User: The target is Cupin 2 conserved barrel domain-containing protein.

Target sequence: MKVYNIKEMIGGWYIGNFEPSVYKTETFEVSLKNHPKGEVWPKHYHKEATEINLIVKGEMNLNNISLKAGDIFIIDKMEVVDPDFLEDCLIVCVKVPSVLGDKYIVSR

Starting nanobody, numbered sequentially along the chain: QVQLQESGGGLVQAGGSLRLSCAASGSVVSKNDMGWYRQAPGKQREFVAISNRGGTYYAGSVKGRFTISRDNAKNTVYLQMNSLEPEDTAVYYCNVNDVLEIYWGQGTQVTVSA

Here is the predicted structure of the unmutated complex.
Amino acid sequence: MKVYNIKEMIGGWYIGNFEPSVYKTETFEVSLKNHPKGEVWPKHYHKEATEINLIVKGEMNLNNISLKAGDIFIIDKMEVVDPDFLEDCLIVCVKVPSVLGDKYIVSR
Amino acid sequence: QVQLQESGGGLVQAGGSLRLSCAASGSVVSKNDMGWYRQAPGKQREFVAISNRGGTYYAGSVKGRFTISRDNAKNTVYLQMNSLEPEDTAVYYCNVNDVLEIYWGQGTQVTVSA
Repeated sequence: MKVYNIKEMIGGWYIGNFEPSVYKTETFEVSLKNHPKGEVWPKHYHKEATEINLIVKGEMNLNNISLKAGDIFIIDKMEVVDPDFLEDCLIVCVKVPSVLGDKYIVSR
Repeated sequence: QVQLQESGGGLVQAGGSLRLSCAASGSVVSKNDMGWYRQAPGKQREFVAISNRGGTYYAGSVKGRFTISRDNAKNTVYLQMNSLEPEDTAVYYCNVNDVLEIYWGQGTQVTVSA
């Protein structure tokens, strides 16, 4: 048994094609993300990865959909999103496959 | 426990520049998401900038004028604010996000006069 701590990881990313990682792989990546209330992301999409998110705590809006703890949502390739965090949100994020730099900002 | 102390605020005329600093206790700047938020009187705290694994991201109102950066050796994050406008007047807060906790500083006042 090998034991690690999330505080040893960069930005909460603990599995994937990067270092540090507790399990290096190109097939998927996993993070635990803690988003402060009011954190804003510009409209963006992913070309290669499908993003699968479980909300552990908090409430947010995404593309005019209200999402809360217990919800699992899937963002498909090329799907444009603009998350709005209504309170601090703790989210398990899985991206398939693990591709660095796969976030593209929509200019308008 | 992580403690954050902002500095570098003050009074500046419109069009001017300021650089804010956020000194952190402990070695937290190199691994964690770091951010700047601001709060004007009578308004909610609003997002300004974040630095994470993927890069830097900005609120639309400050994009192109503000730059977030880090100095890992000094365990400090910065916000360079250029082309300041009166609507940038606020108390500015930094945060560090170690995933399990979000830590906030005490804030530093920025006042931009016309």

Model: Every structure and binding outcome here is computed by a model rather than measured.

User: What does p.Lys31Arg/p.Ile50Asn/p.Asn97Leu/p.Leu100Trp do to the nanobody?

Model: Predicted binding is about the same, so the starting design remains the reference. In CDR1, Arg31 keeps lysine's hydrogen bonds to the backbone of target Glu8 and Gly11, and in CDR2, Asn50 still lies against target Trp41. In CDR3, Leu97 gives up a hydrogen bond to target Asn34 and rests on Pro36, while Trp100 keeps target Ile6 and trades Lys7 for Leu32. Gains and losses may cancel.

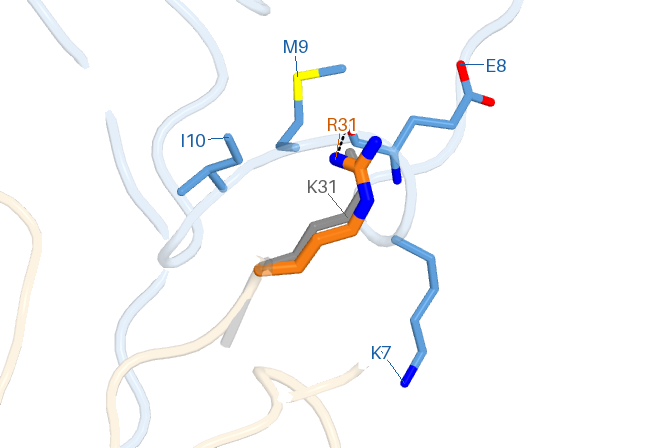
p.Lys31Arg beside target Lys7 to Ile10, with the old side chain gray, the new one orange and the target blue. The close-ups each come from a single predicted structure, whose polar contacts are dashed; only those that persist from model to model count as bonds in the text.

User: What about p.Asp98Glu in CDR3?

Model: It is predicted to improve binding and becomes the reference. Asp98 forms a salt bridge with target Lys7, whereas the longer Glu98 simply lies against that lysine. The contacts do not explain the gain.

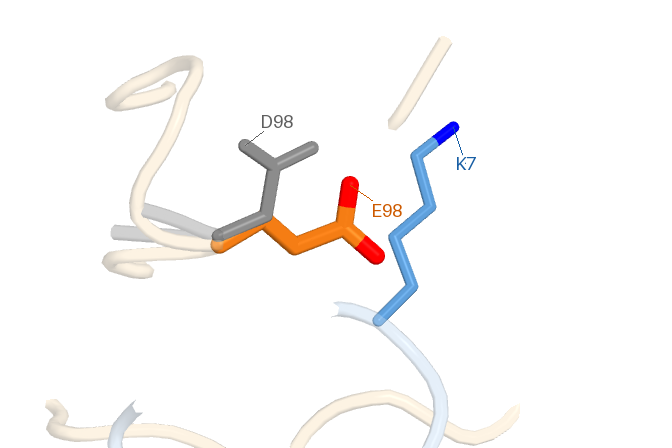
p.Asp98Glu with target Lys7.

User: And the same exchange in CDR1, p.Asp33Glu?

Model: This variant ranks lower. Binder Asp33 pairs with target Lys33, but Glu33 loses that salt bridge and comes close to target Glu39. The extra methylene probably moves the carboxylate from an attractive charge toward a repulsive one.

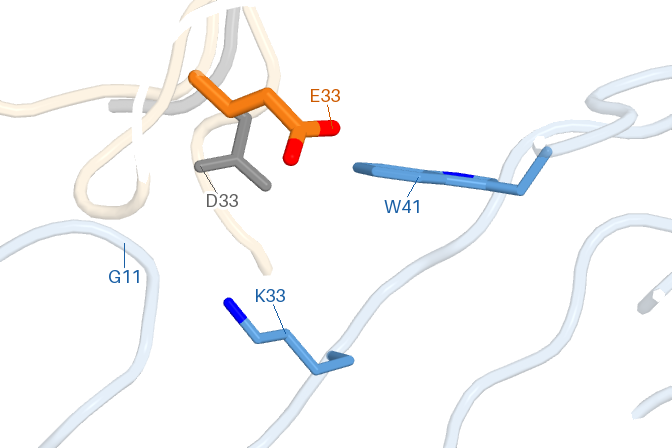
p.Asp33Glu with target Gly11, Lys33 and Trp41.

User: How does p.Asp33Val/p.Tyr57Trp/p.Glu98Asp/p.Val99Thr fare?

Model: It is a poorer predicted binder. Val33 cannot form the salt bridge to target Lys33, and binder Arg53 loses its own to target Glu29. In CDR2, Trp57 stays on target Trp41 and Ile105, leaving Lys103 for Pro42 and Arg108. Asp98 regains its bridge to target Lys7, and Thr99 keeps valine's contacts while adding target Gly12. No single mutation can be blamed.

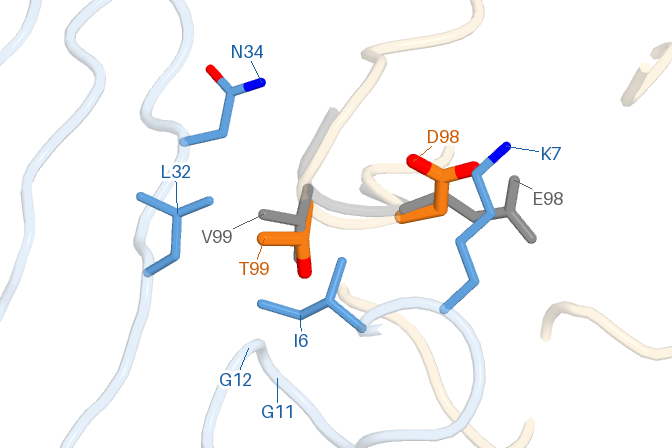
p.Val99Thr and p.Glu98Asp with target Ile6, Lys7, Leu32 and Asn34.

User: What happens with p.Asn95Tyr, at the base of CDR3?

Model: The ranking is essentially unchanged, and the reference stays. Asn95 only grazes target Pro36, and tyrosine only grazes Pro36 and Glu39. Binder Tyr37 gains hydrogen bonds to the backbone of target Lys37 and Glu39, with no evident benefit.

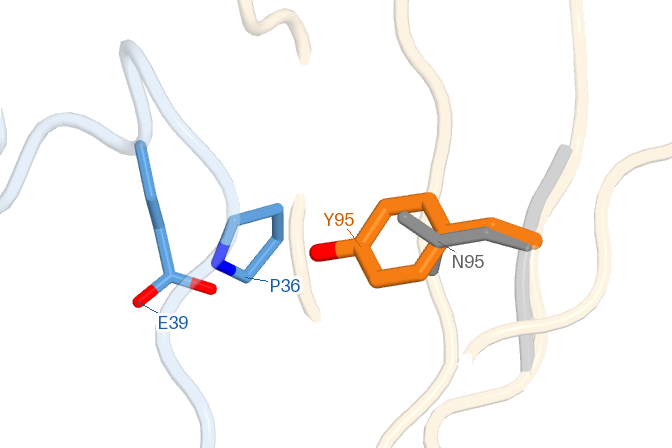
p.Asn95Tyr with target Pro36 and Glu39.

User: What is the effect of p.Lys31Ile?

Model: Predicted binding is weaker. The backbone hydrogen bond from binder Lys31 to target Gly11 disappears, and isoleucine finds no lasting contact. Binder Asp33 also loses its salt bridge. A branched, nonpolar side chain may shift CDR1 against this target loop.

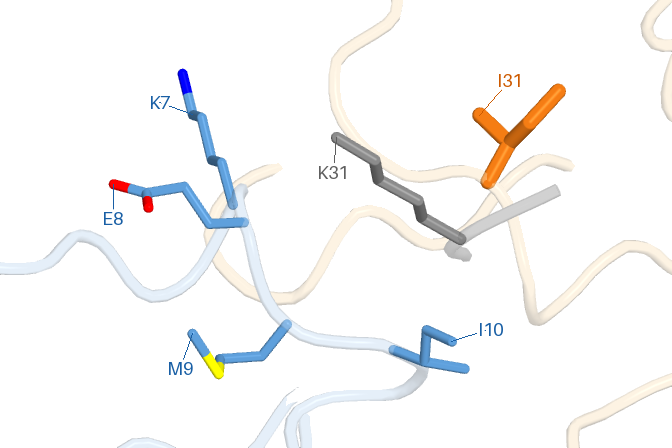
p.Lys31Ile with target Lys7 to Ile10.

User: And p.Ile102Asn in CDR3?

Model: That mutation is predicted to impair binding. Ile102 covers target Asn34 and Pro36, while asparagine keeps the Pro36 contact and hydrogen-bonds to Asn34. The new bond probably fails to repay the loss of nonpolar packing and the cost of taking an amide out of water.

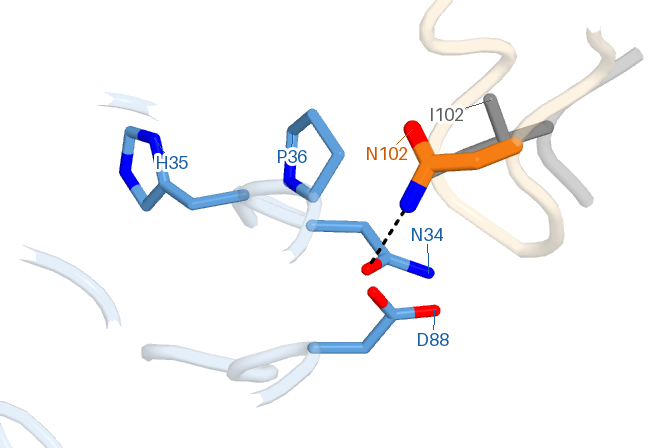
p.Ile102Asn with target Asn34, His35, Pro36 and Asp88.

User: What does p.Val99Pro do in the same loop?

Model: It ranks higher and becomes the reference, with Glu98 carried along. Like valine, proline sits on target Ile6 and Leu32 and makes a backbone hydrogen bond to Asn34. Binder Asn97 now reaches target Pro36 and hydrogen-bonds to Glu39, and binder Ile102 meets target Asp88, although Glu98 slips off Lys7. The ring may hold CDR3 in a shape that suits its neighbours.

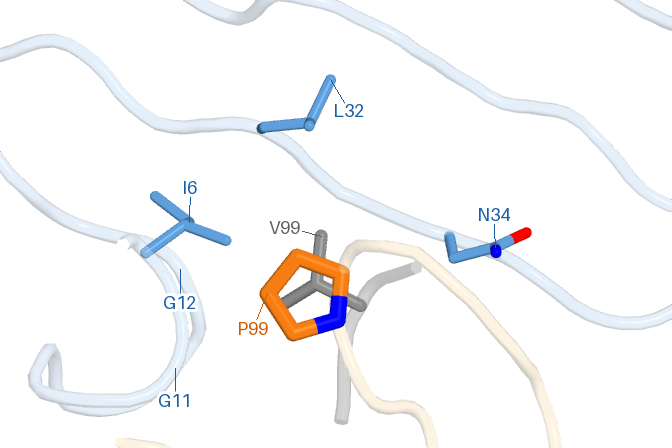
p.Val99Pro with target Ile6, Leu32 and Asn34.

User: How about p.Lys31Gly?

Model: The result is a poorer predicted binder. Glycine keeps the backbone hydrogen bond to target Gly11, so that bond alone seems insufficient. Binder Asn97 loses its bond to target Glu39. Lysine's length or charge may matter, or glycine may loosen CDR1.

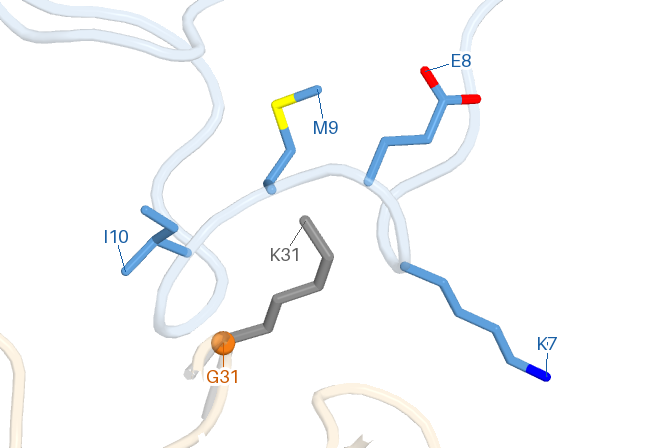
p.Lys31Gly with target Lys7 to Ile10.

User: What comes of p.Asp33Tyr/p.Tyr57Lys/p.Leu100Tyr/p.Glu101His?

Model: Predicted binding is far weaker, and the model cannot place the nanobody reliably. In the reference, Asp33 pairs with target Lys33, Tyr57 lies on target Trp41, Lys103 and Ile105, Leu100 covers target Ile6, and Glu101 brushes target Asn34. The mutations disturb all three CDRs, and their effects cannot be separated.

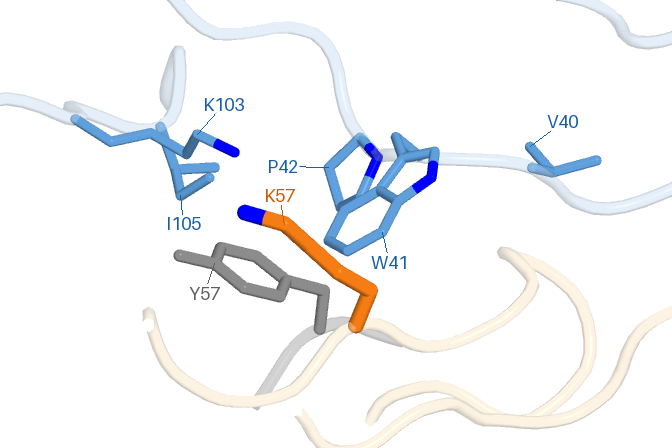
p.Tyr57Lys with target Val40, Trp41, Pro42, Lys103 and Ile105.

User: What does p.Lys31Ile do now that Pro99 is present?

Model: It ranks far lower. Again the hydrogen bond to target Gly11 goes and Ile31 has no stable partner, though binder Asn32 picks up target Ile10. Isoleucine is disfavored in both backgrounds, but the contacts do not explain the larger drop here.

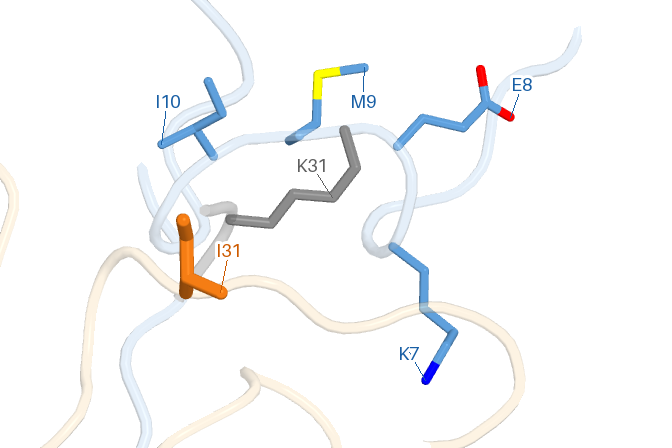
p.Lys31Ile with target Lys7, Glu8, Met9 and Ile10.

User: And p.Asp33Ser/p.Asn52Arg/p.Tyr57Phe/p.Pro99Val?

Model: Together they are predicted to impair binding. Ser33 loses the salt bridge to target Lys33. Arg52 settles on target Trp41, which asparagine only skims, and Phe57 keeps Trp41 but swaps Lys103 and Ile105 for Val40 and Pro42. Val99 retains proline's contacts, yet binder Tyr37 and Asn97 leave target Pro36. Undoing the favorable proline plausibly contributes.

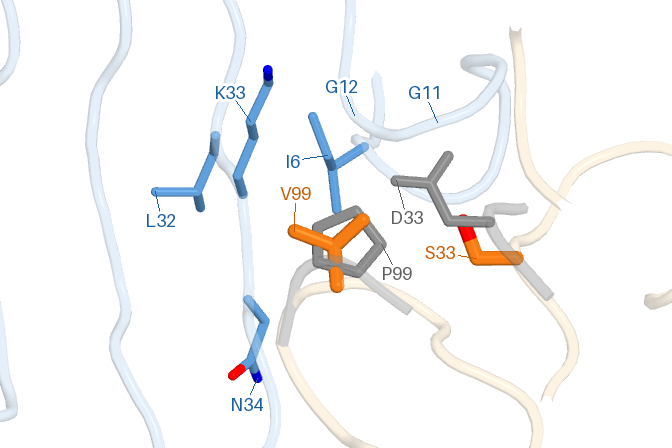
p.Pro99Val and p.Asp33Ser with target Ile6, Leu32, Lys33 and Asn34.

User: What about p.Tyr57Arg alone?

Model: Predicted binding weakens. Arginine touches target Trp41 and Pro42 but loses tyrosine's packing on Lys103 and Ile105. It also puts a positive charge near target Lys103, so repulsion is a likely part of the cost.

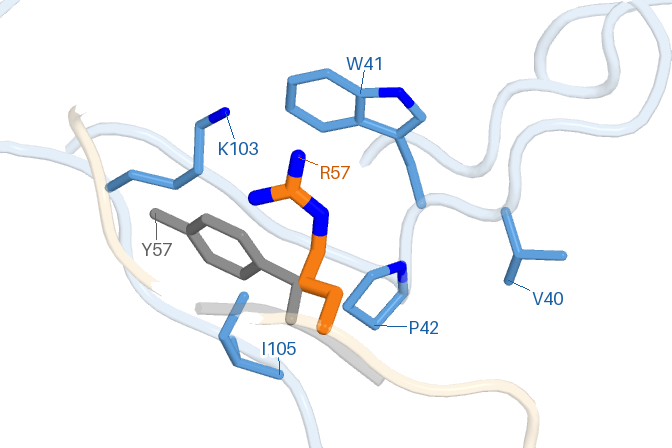
p.Tyr57Arg with target Trp41, Pro42, Lys103 and Ile105.

User: How does p.Asn52Trp/p.Arg53Phe/p.Gly54Glu/p.Tyr57Glu, all in CDR2, turn out?

Model: It is a better predicted binder, and all four mutations join the reference. Trp52 lies on target Trp41 and Pro42, and Glu57 moves to target Val40 and Pro42 and forms a salt bridge with Arg108. Glu54 only brushes target Gly101. Phe53 abandons arginine's contacts with target Trp13, Phe18, Glu29 and Leu100, and binder Asp33 trades its salt bridge for contact with target Trp41. The new aromatic packing and charge pair may outweigh these losses, but neither is tested alone.

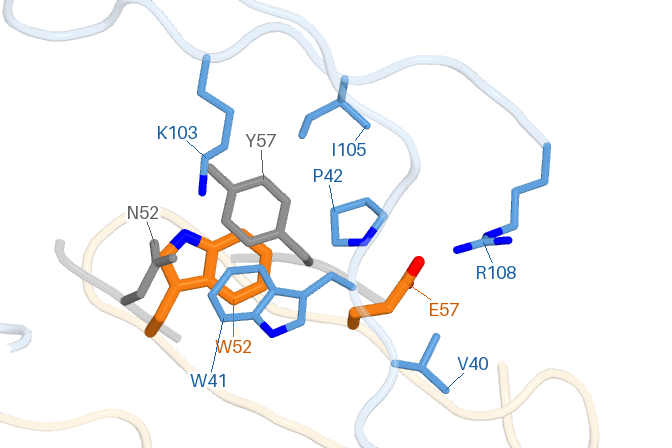
p.Tyr57Glu and p.Asn52Trp with target Val40, Trp41, Pro42 and Arg108.

User: What follows from p.Asp33Glu/p.Glu57Ser/p.Asn95Gly/p.Pro99Leu?

Model: This variant ranks far lower. Glu33 again approaches the like charge of target Glu39. Ser57 replaces the bridge to target Arg108 with a hydrogen bond to the Val40 backbone, and Gly95 touches nothing consistently. Leu99 keeps target Ile6 but loses Leu32 and the bond to Asn34. Several losses probably add up.

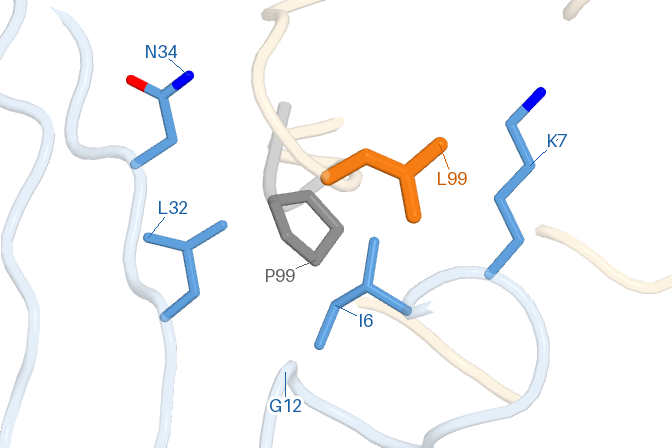
p.Pro99Leu with target Ile6, Leu32 and Asn34.

User: And p.Leu100His in CDR3?

Model: It is predicted to impair binding severely. Binder Leu100 rests on target Ile6, and with histidine no dependable binding arrangement emerges. Since tryptophan is tolerated here in an earlier combination, histidine's polarity seems a likelier problem than its size.

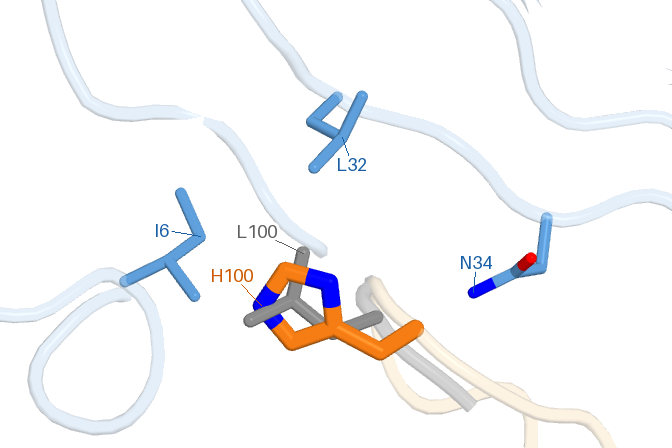
p.Leu100His with target Ile6, Leu32 and Asn34.

User: What does p.Lys31Asn/p.Glu57Trp/p.Glu98Asp/p.Pro99Gly do?

Model: Predicted binding is much weaker. Asn31 touches target Ile10 but lacks the Gly11 hydrogen bond and the salt bridge to Glu8 that lysine makes in this reference. Trp57 keeps target Val40 and Pro42 but loses the Arg108 bridge. Gly99 still bonds to the backbone of target Asn34 but leaves Ile6 and Leu32 uncovered. Asp98's restored bridge to target Lys7 apparently cannot compensate.

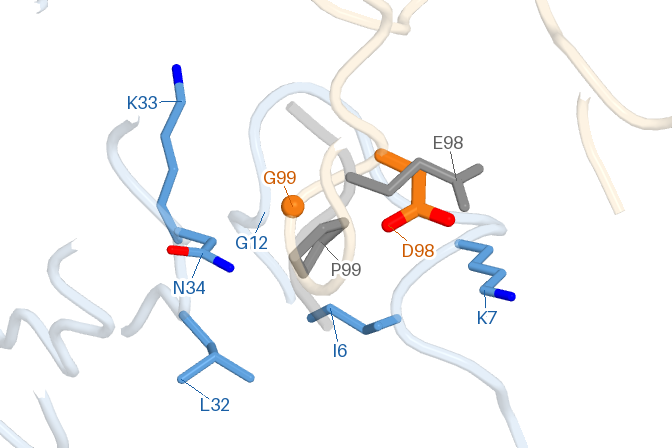
p.Pro99Gly and p.Glu98Asp with target Ile6, Lys7, Leu32 and Asn34.

User: Which design is best overall?

Model: The one carrying p.Asn52Trp/p.Arg53Phe/p.Gly54Glu/p.Tyr57Glu/p.Asp98Glu/p.Val99Pro ranks far above the start, with a confidently predicted interface.

Its sequence: QVQLQESGGGLVQAGGSLRLSCAASGSVVSKNDMGWYRQAPGKQREFVAISWFEGTEYAGSVKGRFTISRDNAKNTVYLQMNSLEPEDTAVYYCNVNEPLEIYWGQGTQVTVSA

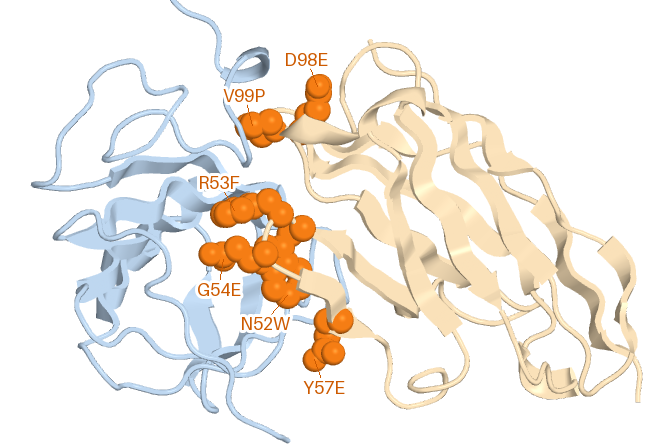
The final complex, with the target pale blue, the binder pale orange and side chains that differ from the start as orange spheres.

User: What does this target want from a binder?

Model: The predictions favor nonpolar CDR3 side chains: Pro99 and Leu100 over the patch formed by target Ile6 and Leu32, and Ile102 against target Asn34 and Pro36. Framework Tyr37 and Trp104 also cover Pro36, while binder Asn97 hydrogen-bonds to target Glu39. Glutamate is preferred to aspartate at binder position 98, for unclear reasons.

Around target Val40, Trp41 and Pro42, they favor packing from binder Phe47, Ile50 and Trp52, with an acidic residue at 57 facing target Arg108, though Trp52 and Glu57 are supported only as part of a group. In CDR1, they favor a long, positive side chain at 31 near target Glu8 and the short aspartate at 33.

The predictions argue against isoleucine or glycine at binder position 31, glutamate at 33, arginine at 57, and polar replacements such as histidine at 100 or asparagine at 102.